The target is a disease resistance protein family member from Malvaceae, the plant family of cotton and cacao; the chain shown may be one domain of it. The binder is a nanobody of 113 residues. Every structure and every binding outcome here is a computer prediction, and none has been measured.

The site poses a mixed chemical problem. A helix offers Met96, Gln99 and Asp100, and the loop after it brings Val103, the acidic Glu104, and two glycines, Gly105 and Gly106. Beside them, Ile118 and Ile119 lie in a strand that runs into a loop from Leu120 to Leu125. A binder therefore has to cover greasy patches while satisfying acidic side chains and exposed backbone.

In the starting model, the binder's Tyr33 (CDR1) hydrogen-bonds to target Gln99 and Asp100, while its Tyr37, Thr50 and Arg96 engage target Glu104, Arg96 through a salt bridge. Binder Leu52 and Leu58, both in CDR2, lie against target Asp100 and Gly105, and the backbone of binder Gly31 hydrogen-bonds to that of target Val123. Numbering runs sequentially along each chain, not by an antibody scheme.

Target sequence: MRGPNIVVSTLCNKCLKLGLRAFNGKKMVCSAECFPKLDSLTLLGLFYLEEWKVDEGAMPTLRHLEIENCRKLKMLPDGLRFITTLRYLKIERMPMAFQDKLVEGGEDFYKVQHVPSIILPTVYLSYDP

Starting design, the first baseline: EVQLVESGGGVVQPGGSLRLSCVASRIDVSGRYNAWYRQTPGNQRDWLATILSSGSTLYADSVKGRFTVSRDNAKNTVYLQMNSLRPEDTALYYCRDISEGYWGQGTLVTVSS

Predicted complex (target, then binder):
Amino acid sequence: MRGPNIVVSTLCNKCLKLGLRAFNGKKMVCSAECFPKLDSLTLLGLFYLEEWKVDEGAMPTLRHLEIENCRKLKMLPDGLRFITTLRYLKIERMPMAFQDKLVEGGEDFYKVQHVPSIILPTVYLSYDP
Amino acid sequence: EVQLVESGGGVVQPGGSLRLSCVASRIDVSGRYNAWYRQTPGNQRDWLATILSSGSTLYADSVKGRFTVSRDNAKNTVYLQMNSLRPEDTALYYCRDISEGYWGQGTLVTVSS
């Protein structure tokens, strides 16, 4: 563990929440066949995460993805385009540059254009801009 | 209820210009993602342009250099300036609030001699 917070992660056969200080690395790699039964993934407040790579065949049953307050993450991984089971993507408290890539015409849109429900917030005031 | 109302469509000669307006009510355009689309009969709606929450803009290749999207927050209006119009630009034009998925009713643009 890389900080005072013990864990906000909740693990079950199908659910994983990686919360504050649960991962202190700059690069996270989800290799082929990782998390073969995972339905729901939440990345919450991973303050050091800069790069997330998802290989083809990773998380083959993933349905629900939430990413909140991962301030240094520049873009979604290219490999999300292969996760055709994904039904829901929610983005919260991410940098505007990250969100801008996910709209139609944005450079990351092809990664998620297959997802039926994508939630992007409106602009609002933040204590931590 | 939220409404997006397009106007400014009409008949124009090839090479001409039009400016479309999209007036929003019960939702602010400021700080949101807004876009323009067009549709010809029997086809899916085609994306044309997006104005980002920051005010920066993105364009489809087919209209880049000819069309300009802009936003006037004081008038709660999104614009599409269309220059160098061609017959293939004939379509029903829609504005959309991408942030929450609202659509306007469309305004018809016909480019013909």
């Amino acid at each position: 563990m890389r900080g005072p917070n013990i864990v906000v992660s909740t693990l079950c056969n199908k659910c994983l929440k990686l919360g504050l200080r649960a991962f202190n690395g700059k690069k996270m790699v989800c290799s082929a066949e990782c998390f073969p039964k995972l339905d729901s993934l939440t990345l919450l407040g991973l303050f050091y995460l800069e790069e997330w790579k998802v290989d083809e065949g990773a998380m083959p049953t993933l349905r629900h993805l939430e990413i909140e307050n991962c301030r240094k993450l520049k873009m979604l991984p290219d490999g999300l385009r292969f996760i055709t089971t994904l039904r829901y993507l929610k983005i919260e408290r991410m940098p505007m540059a990250f969100q801008d890539k996910l709209v139609e015409g944005g450079e990351d849109f092809y990664k998620v254009q297959h997802v039926p429900s994508i939630i992007l917030p409106t602009v609002y005031l933040s204590y931590d801009p | 209820e939220v409404q997006l109302v397009e106007s400014g469509g009409g008949v124009v000669q090839p090479g001409g210009s039009l400016r479309l307006s999209c007036v929003a009510s019960r939702i602010d355009v400021s700080g949101r993602y807004n876009a323009w689309y067009r549709q010809t009969p029997g086809n899916q709606r085609d994306w044309l342009a997006t104005i980002l929450s920051s005010g920066s803009t993105l364009y489809a290749d087919s209209v880049k250099g000819r069309f300009t999207v802009s936003r006037d927050n004081a008038k709660n209006t999104v614009y599409l300036q269309m220059n160098s119009l061609r017959p293939e630009d004939t379509a029903l034009y829609y504005c959309r609030d991408i942030s929450e998925g609202y659509w306007g009713q469309g305004t018809l643009v016909t480019v013909s001699s």

## Design 1: Leu52Ala

Leu52Ala, in CDR2, is predicted to bind worse than the starting design, so the baseline stays as it was. Leu52 lies against target Asp100, covering the carbon part of that side chain. With alanine, the modelling gives no placement reliable enough to read contacts from. The likely reason is size: alanine keeps the nonpolar character but has much less surface to offer.

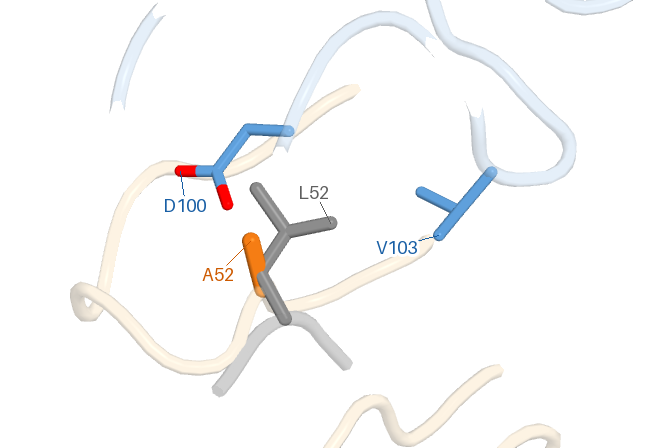
Leu52Ala near target Asp100 and Val103, with the old side chain in gray, the new one in orange and the target's residues in blue. Here and below, any dashes link polar atoms that lie close in one sampled model; the discussion ignores those that don't recur across predictions.

## Design 2: Leu58Ser

With Leu58Ser, at the far end of CDR2, predicted affinity decreases, and the mutation is not kept. The baseline leucine rests on target Gly105, next to Glu104. The serine variant has no dependable predicted pose, so its own contacts are unknown. Serine is smaller and polar, which probably leaves this patch poorly covered.

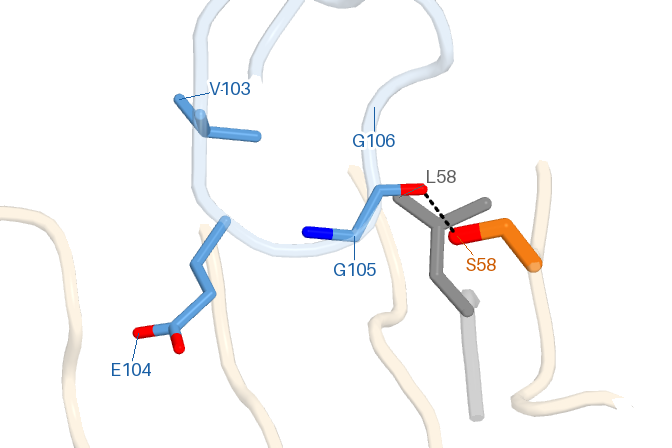
Leu58Ser near target Val103, Glu104, Gly105 and Gly106.

## Design 3: Glu100Thr

Glu100Thr, in CDR3, leaves predicted affinity about the same, and the baseline does not change. Glu100 only grazes target Thr122 in this model, and the new threonine makes no lasting contact with the target. Binder Arg32 now rests against Thr122 instead. Since the glutamate was doing little here, its loss plausibly costs little.

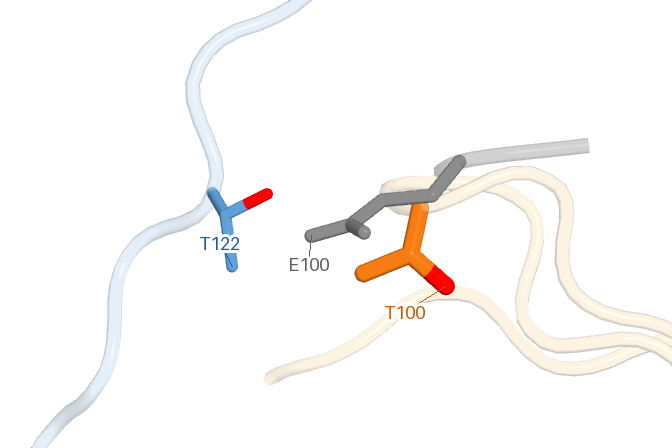
Glu100Thr near target Thr122.

## Design 4: Gly31Ala

Gly31Ala, in CDR1, is predicted to bind about as well as the baseline and is not carried forward. Gly31 has no side chain; its contact is a backbone-to-backbone hydrogen bond with target Val123. In the alanine model that bond is absent, and Ala31 makes only slight contact with target Thr122. The contacts alone don't show why so visible a loss leaves the prediction level.

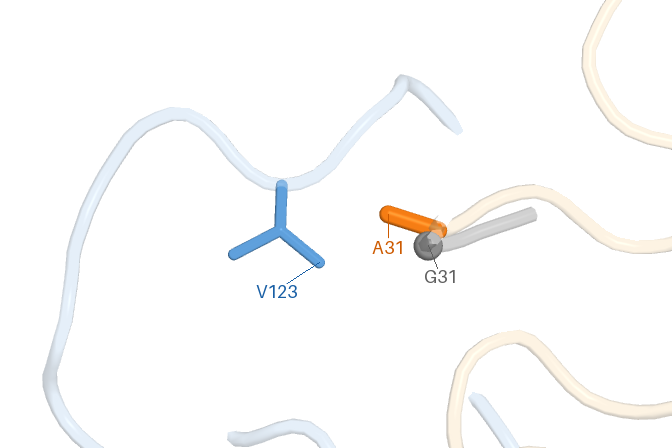
Gly31Ala near target Val123.

## Design 5: Tyr33Asp

Predicted affinity is lower with Tyr33Asp, in CDR1, so tyrosine stays in the baseline. Tyr33 hydrogen-bonds to target Gln99 and Asp100 and also lies against Asp100 and Val103. No trustworthy pose emerges for the aspartate variant. Aspartate lacks the aromatic ring and brings a negative charge close to the target's own Asp100, a pairing likely to be unfavorable.

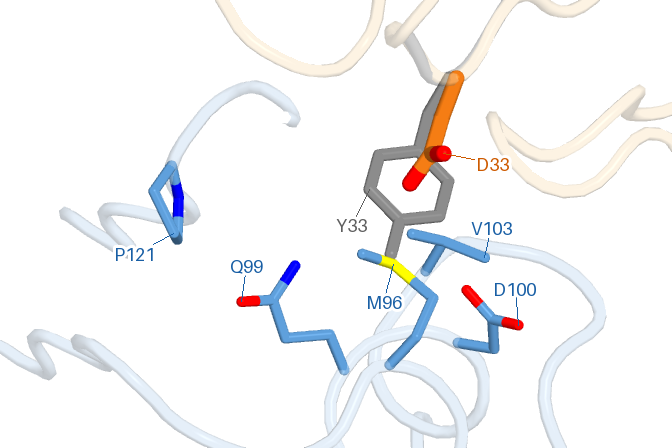
Tyr33Asp, laid onto the earlier design's pose, near target Met96, Gln99, Asp100, Val103 and Pro121.

## Design 6: Ile98Leu

Ile98Leu, in CDR3, is predicted to bind far better than the starting design and becomes the new baseline. Ile98 makes only a glancing contact with target Glu104, whereas Leu98 settles against target Val103, nonpolar against nonpolar. Other contacts appear too: Arg32 rests on target Thr122, and the backbone of Ser99 hydrogen-bonds to that of target Leu120. The two side chains are equally large and similarly greasy, so the gain probably comes from leucine's different shape and the way the loop settles around it.

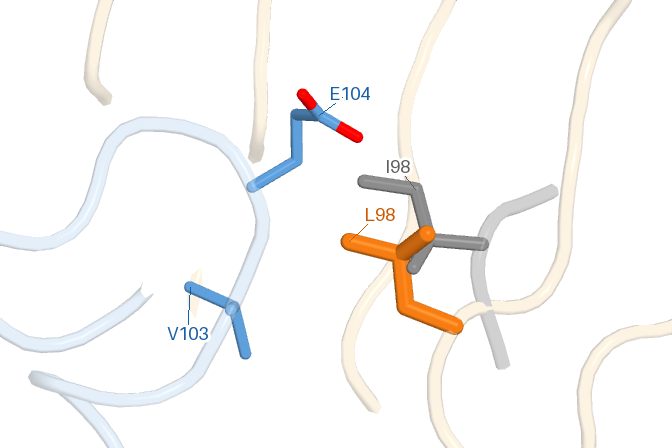
Ile98Leu near target Val103 and Glu104.

## Design 7: Leu58Asn

Leu58Asn, made on the Leu98 baseline, is predicted to bind far worse and is dropped. Asn58 does find a partner, as its side chain hydrogen-bonds to the backbone of target Gly105, where leucine made a nonpolar contact. One new hydrogen bond evidently does not make up for the change in the model. As with Leu58Ser, a polar side chain seems a poor substitute for leucine's greasy surface.

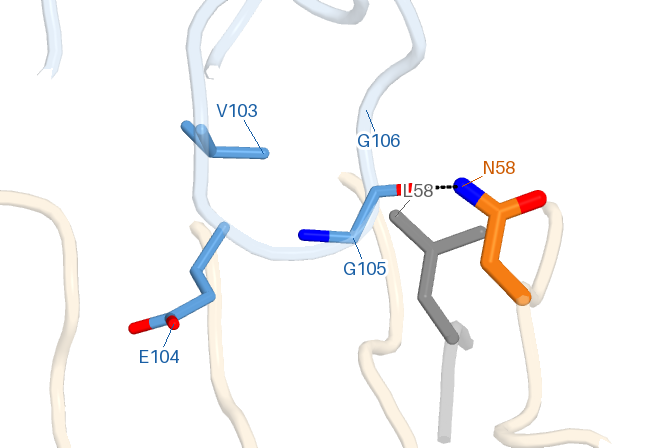
Leu58Asn near target Val103, Glu104, Gly105 and Gly106.

## Design 8: Ser99Ala

The CDR3 mutation Ser99Ala lowers predicted affinity, and Ser99 remains in the baseline. Its backbone hydrogen bond to target Leu120 disappears, and Ala99 merely brushes target Ile118. Arg32 also loses its contact with target Thr122, and Tyr33 no longer lies against target Gln99. Alanine still has the backbone groups needed for the lost bond, so the effect is probably indirect, through a shift in the loop.

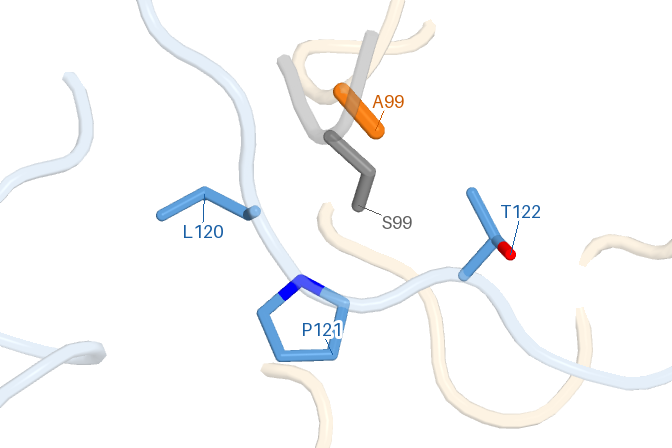
Ser99Ala near target Leu120, Pro121 and Thr122.

## Design 9: Leu52Pro

Leu52Pro is predicted to bind far worse, and the baseline keeps its leucine. That leucine covers part of target Asp100; the proline variant yields no pose firm enough to interpret. Proline is nonpolar but rigid, and it restricts the backbone, so it may disturb CDR2 as well as removing the leucine side chain.

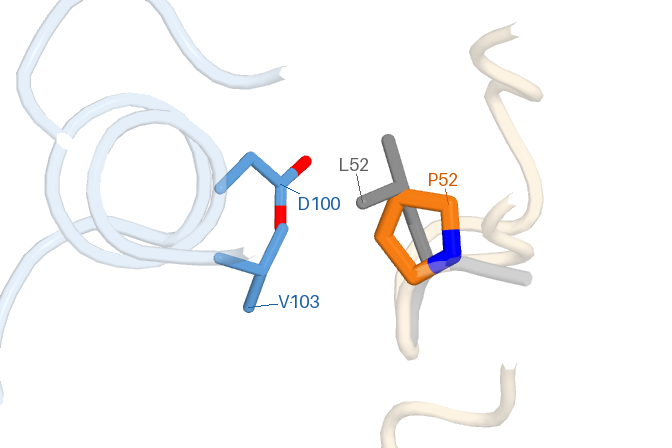
Leu52Pro near target Asp100 and Val103.

## Design 10: Ser54Gln

With Ser54Gln, in CDR2, predicted affinity increases, and the mutation joins Leu98 in the new baseline. Ser54 scarcely reaches target Met96. Gln54 lies against Met96, and its side chain hydrogen-bonds to the backbone of target Leu125. Glutamine's length and polar end probably let it serve both the greasy methionine and the exposed backbone.

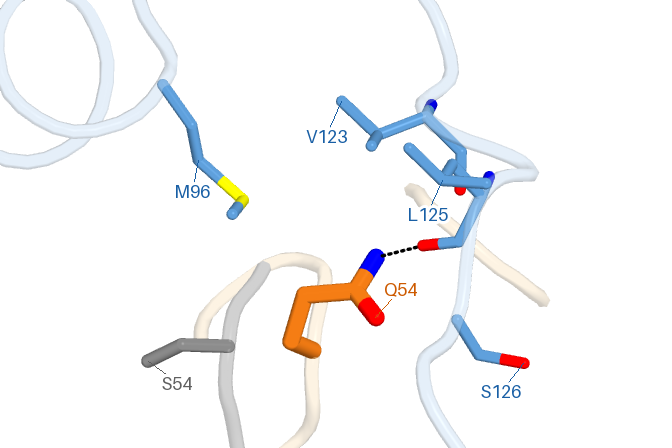
Ser54Gln near target Met96, Val123, Leu125 and Ser126.

## Design 11: Leu52Asp

Predicted affinity falls sharply with Leu52Asp, which is not adopted. In the baseline, Leu52 rests against target Asp100. The variant gives no reliable pose, but the chemistry suggests a problem: aspartate replaces a nonpolar side chain with a negative charge facing another negative charge.

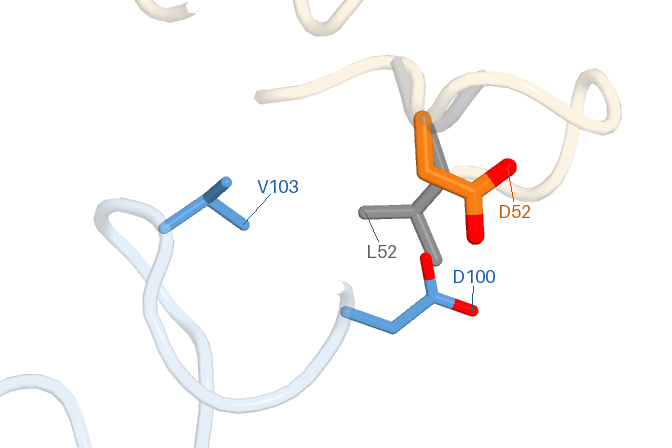
Leu52Asp, laid onto the earlier design's pose, near target Asp100 and Val103.

## Design 12: Glu100Val

Glu100Val is predicted to bind far worse than the baseline, which retains Glu100. In the current model Glu100 lies against target Ile119, a contact not seen in the starting design. Val100 holds no steady contact with the target. Losing that contact may contribute, and the changed surroundings may be why Glu100Thr was neutral earlier, but the contacts don't account for the size of the drop.

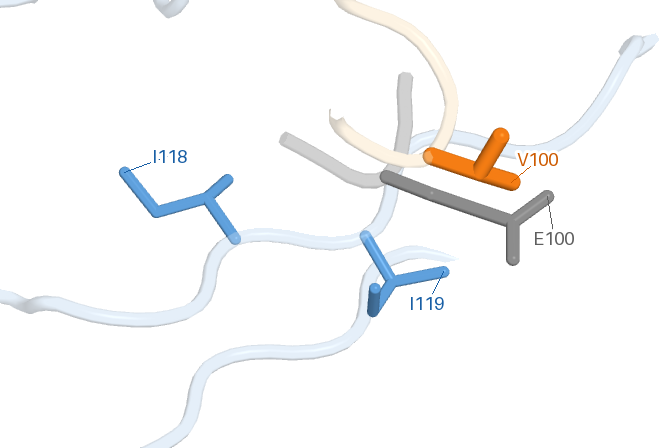
Glu100Val near target Ile118 and Ile119.

## Design 13: Tyr33Trp

Tyr33Trp is predicted to bind far worse, and the baseline is unchanged. Tyr33 now rests against target Gln99, Asp100, Val103 and Leu120, besides hydrogen-bonding to Gln99 and Asp100. The tryptophan variant has no pose that can be relied on. Tryptophan stays aromatic but is bulkier and lacks tyrosine's hydroxyl, so it probably fits this crowded, partly polar spot less well.

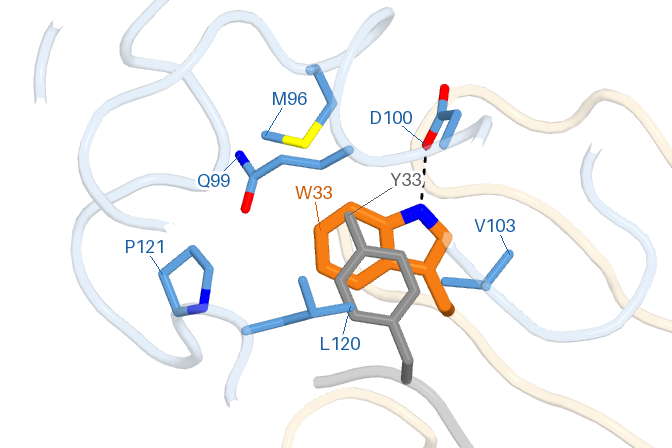
Tyr33Trp near target Met96, Gln99, Asp100, Val103, Leu120 and Pro121.

## Design 14: Tyr33Met

Tyr33Met also brings a large decrease in predicted affinity, and Tyr33 is kept. The baseline contacts are those just described, and again the variant's placement is too uncertain to compare. Methionine is nonpolar and flexible, with neither ring nor hydroxyl, so it can't be expected to replace tyrosine's hydrogen bonds to Gln99 and Asp100.

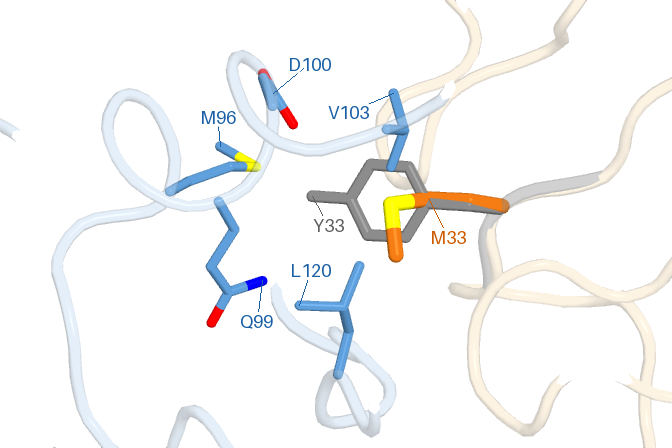
Tyr33Met, laid onto the earlier design's pose, near target Met96, Gln99, Asp100, Val103 and Leu120.

## Design 15: Ser99Asn

Ser99Asn is predicted to bind better, and it enters the baseline alongside Leu98 and Gln54. The backbone hydrogen bond from residue 99 to target Leu120 is preserved. The asparagine side chain adds hydrogen bonds to the backbone of target Leu120 and Pro121 and lies against Leu120. Its polar amide, with more reach than serine, is a plausible match for this exposed stretch of backbone.

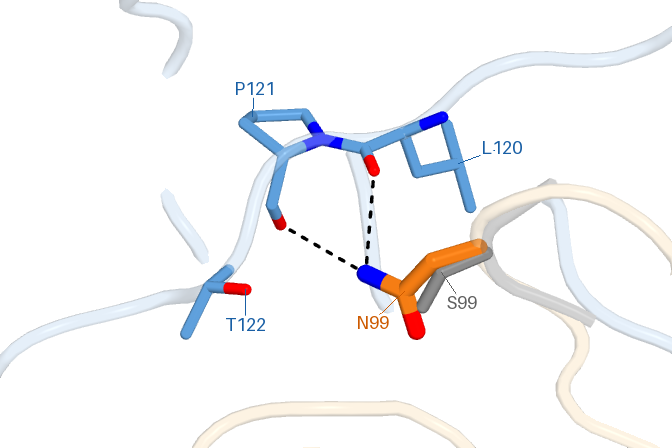
Ser99Asn near target Leu120, Pro121 and Thr122.

## Design 16: Leu98Ile

Leu98Ile, which restores the original residue in the improved background, is predicted to bind worse, so Leu98 stays. Ile98 still lies against target Val103, as leucine does, but Glu100 loses its contact with target Ile119. Size and polarity are essentially unchanged, so the difference again points to side-chain shape and its effect on the loop.

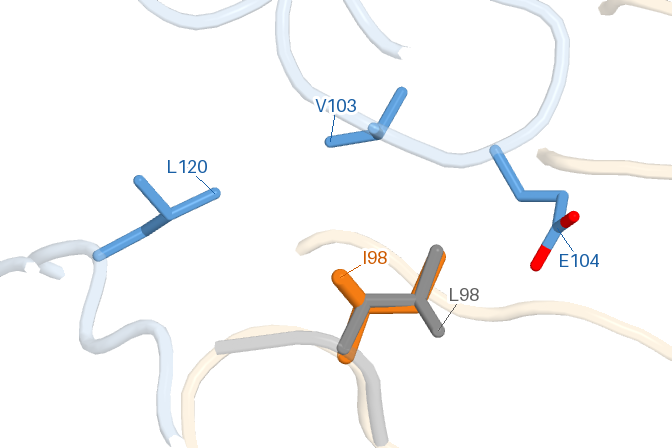
Leu98Ile near target Val103, Glu104 and Leu120.

## Design 17: Asn99Tyr

Asn99Tyr is predicted to bind far worse, leaving Asn99 in the baseline. Tyr99 spreads over target Leu120, Pro121 and Thr122, but all of asparagine's hydrogen bonds there are gone. Arg32 also loses its hydrogen bond and its packing contact with Thr122, and Tyr33 leaves Leu120. The bulky ring probably displaces its neighbors while giving up the polar match to the backbone.

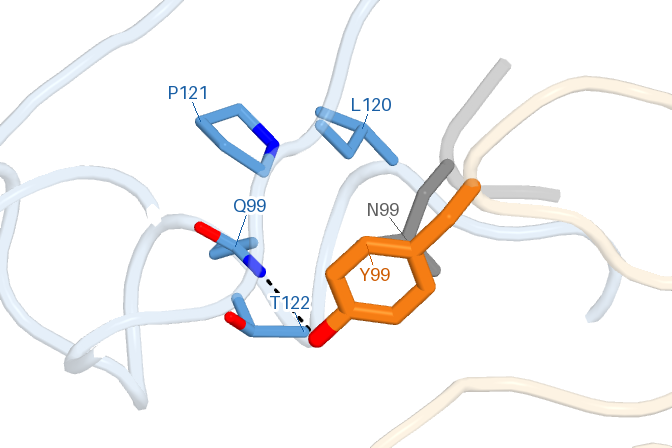
Asn99Tyr near target Gln99, Leu120, Pro121 and Thr122.

## The final design

The best design overall is the baseline from design 15, Ser54Gln/Ile98Leu/Ser99Asn. Its predicted affinity is far higher than that of the starting design, and its modelled interface is confident.

Final design: EVQLVESGGGVVQPGGSLRLSCVASRIDVSGRYNAWYRQTPGNQRDWLATILSQGSTLYADSVKGRFTVSRDNAKNTVYLQMNSLRPEDTALYYCRDLNEGYWGQGTLVTVSS

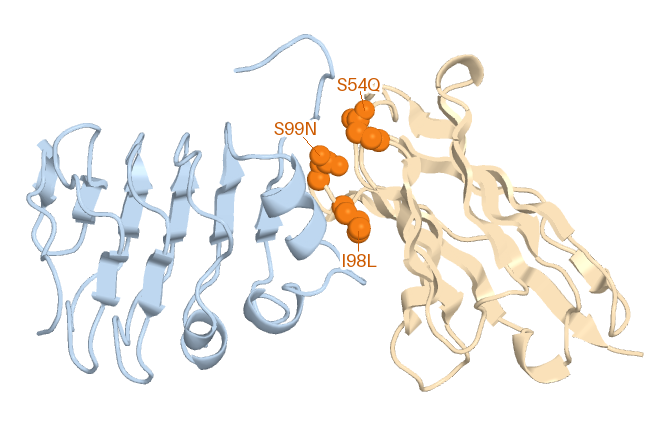
The whole final complex, with the target in pale blue, the binder in pale orange, and the side chains that differ from the start as orange spheres.

## What this target wants from a binder

The predictions favor tyrosine at position 33, where a ring and a hydroxyl together serve target Gln99, Asp100, Val103 and Leu120. Aspartate, tryptophan and methionine are all predicted to be worse there.

In CDR2, leucine is favored at positions 52 and 58, against target Asp100 and Gly105. Small, polar, charged or rigid replacements lower predicted affinity, though no other large greasy residue was tried. At position 54, a long side chain with a polar end does better than serine. Glutamine reaches target Met96 and nearby backbone, although its hydrogen-bond partner shifts from Leu125 to Val123 in the final model.

In CDR3, leucine is preferred to isoleucine at position 98, beside target Val103. Position 99 favors a compact polar side chain that can hydrogen-bond to the backbone of target Leu120 and Pro121; alanine gives too little, and tyrosine loses those bonds. Position 100 depends on its surroundings: threonine was neutral in the starting design, valine strongly unfavorable later, so keeping glutamate is the cautious choice.

Gly31 tolerates alanine in the prediction, at least in the starting design. Tyr37, Trp47 and Thr50 keep their contacts around target Glu104 in the final model but were never varied, so their importance is only inferred. Above all, the predictions advise against placing negative charge near target Asp100, or trading a well-fitted greasy contact for a single hydrogen bond.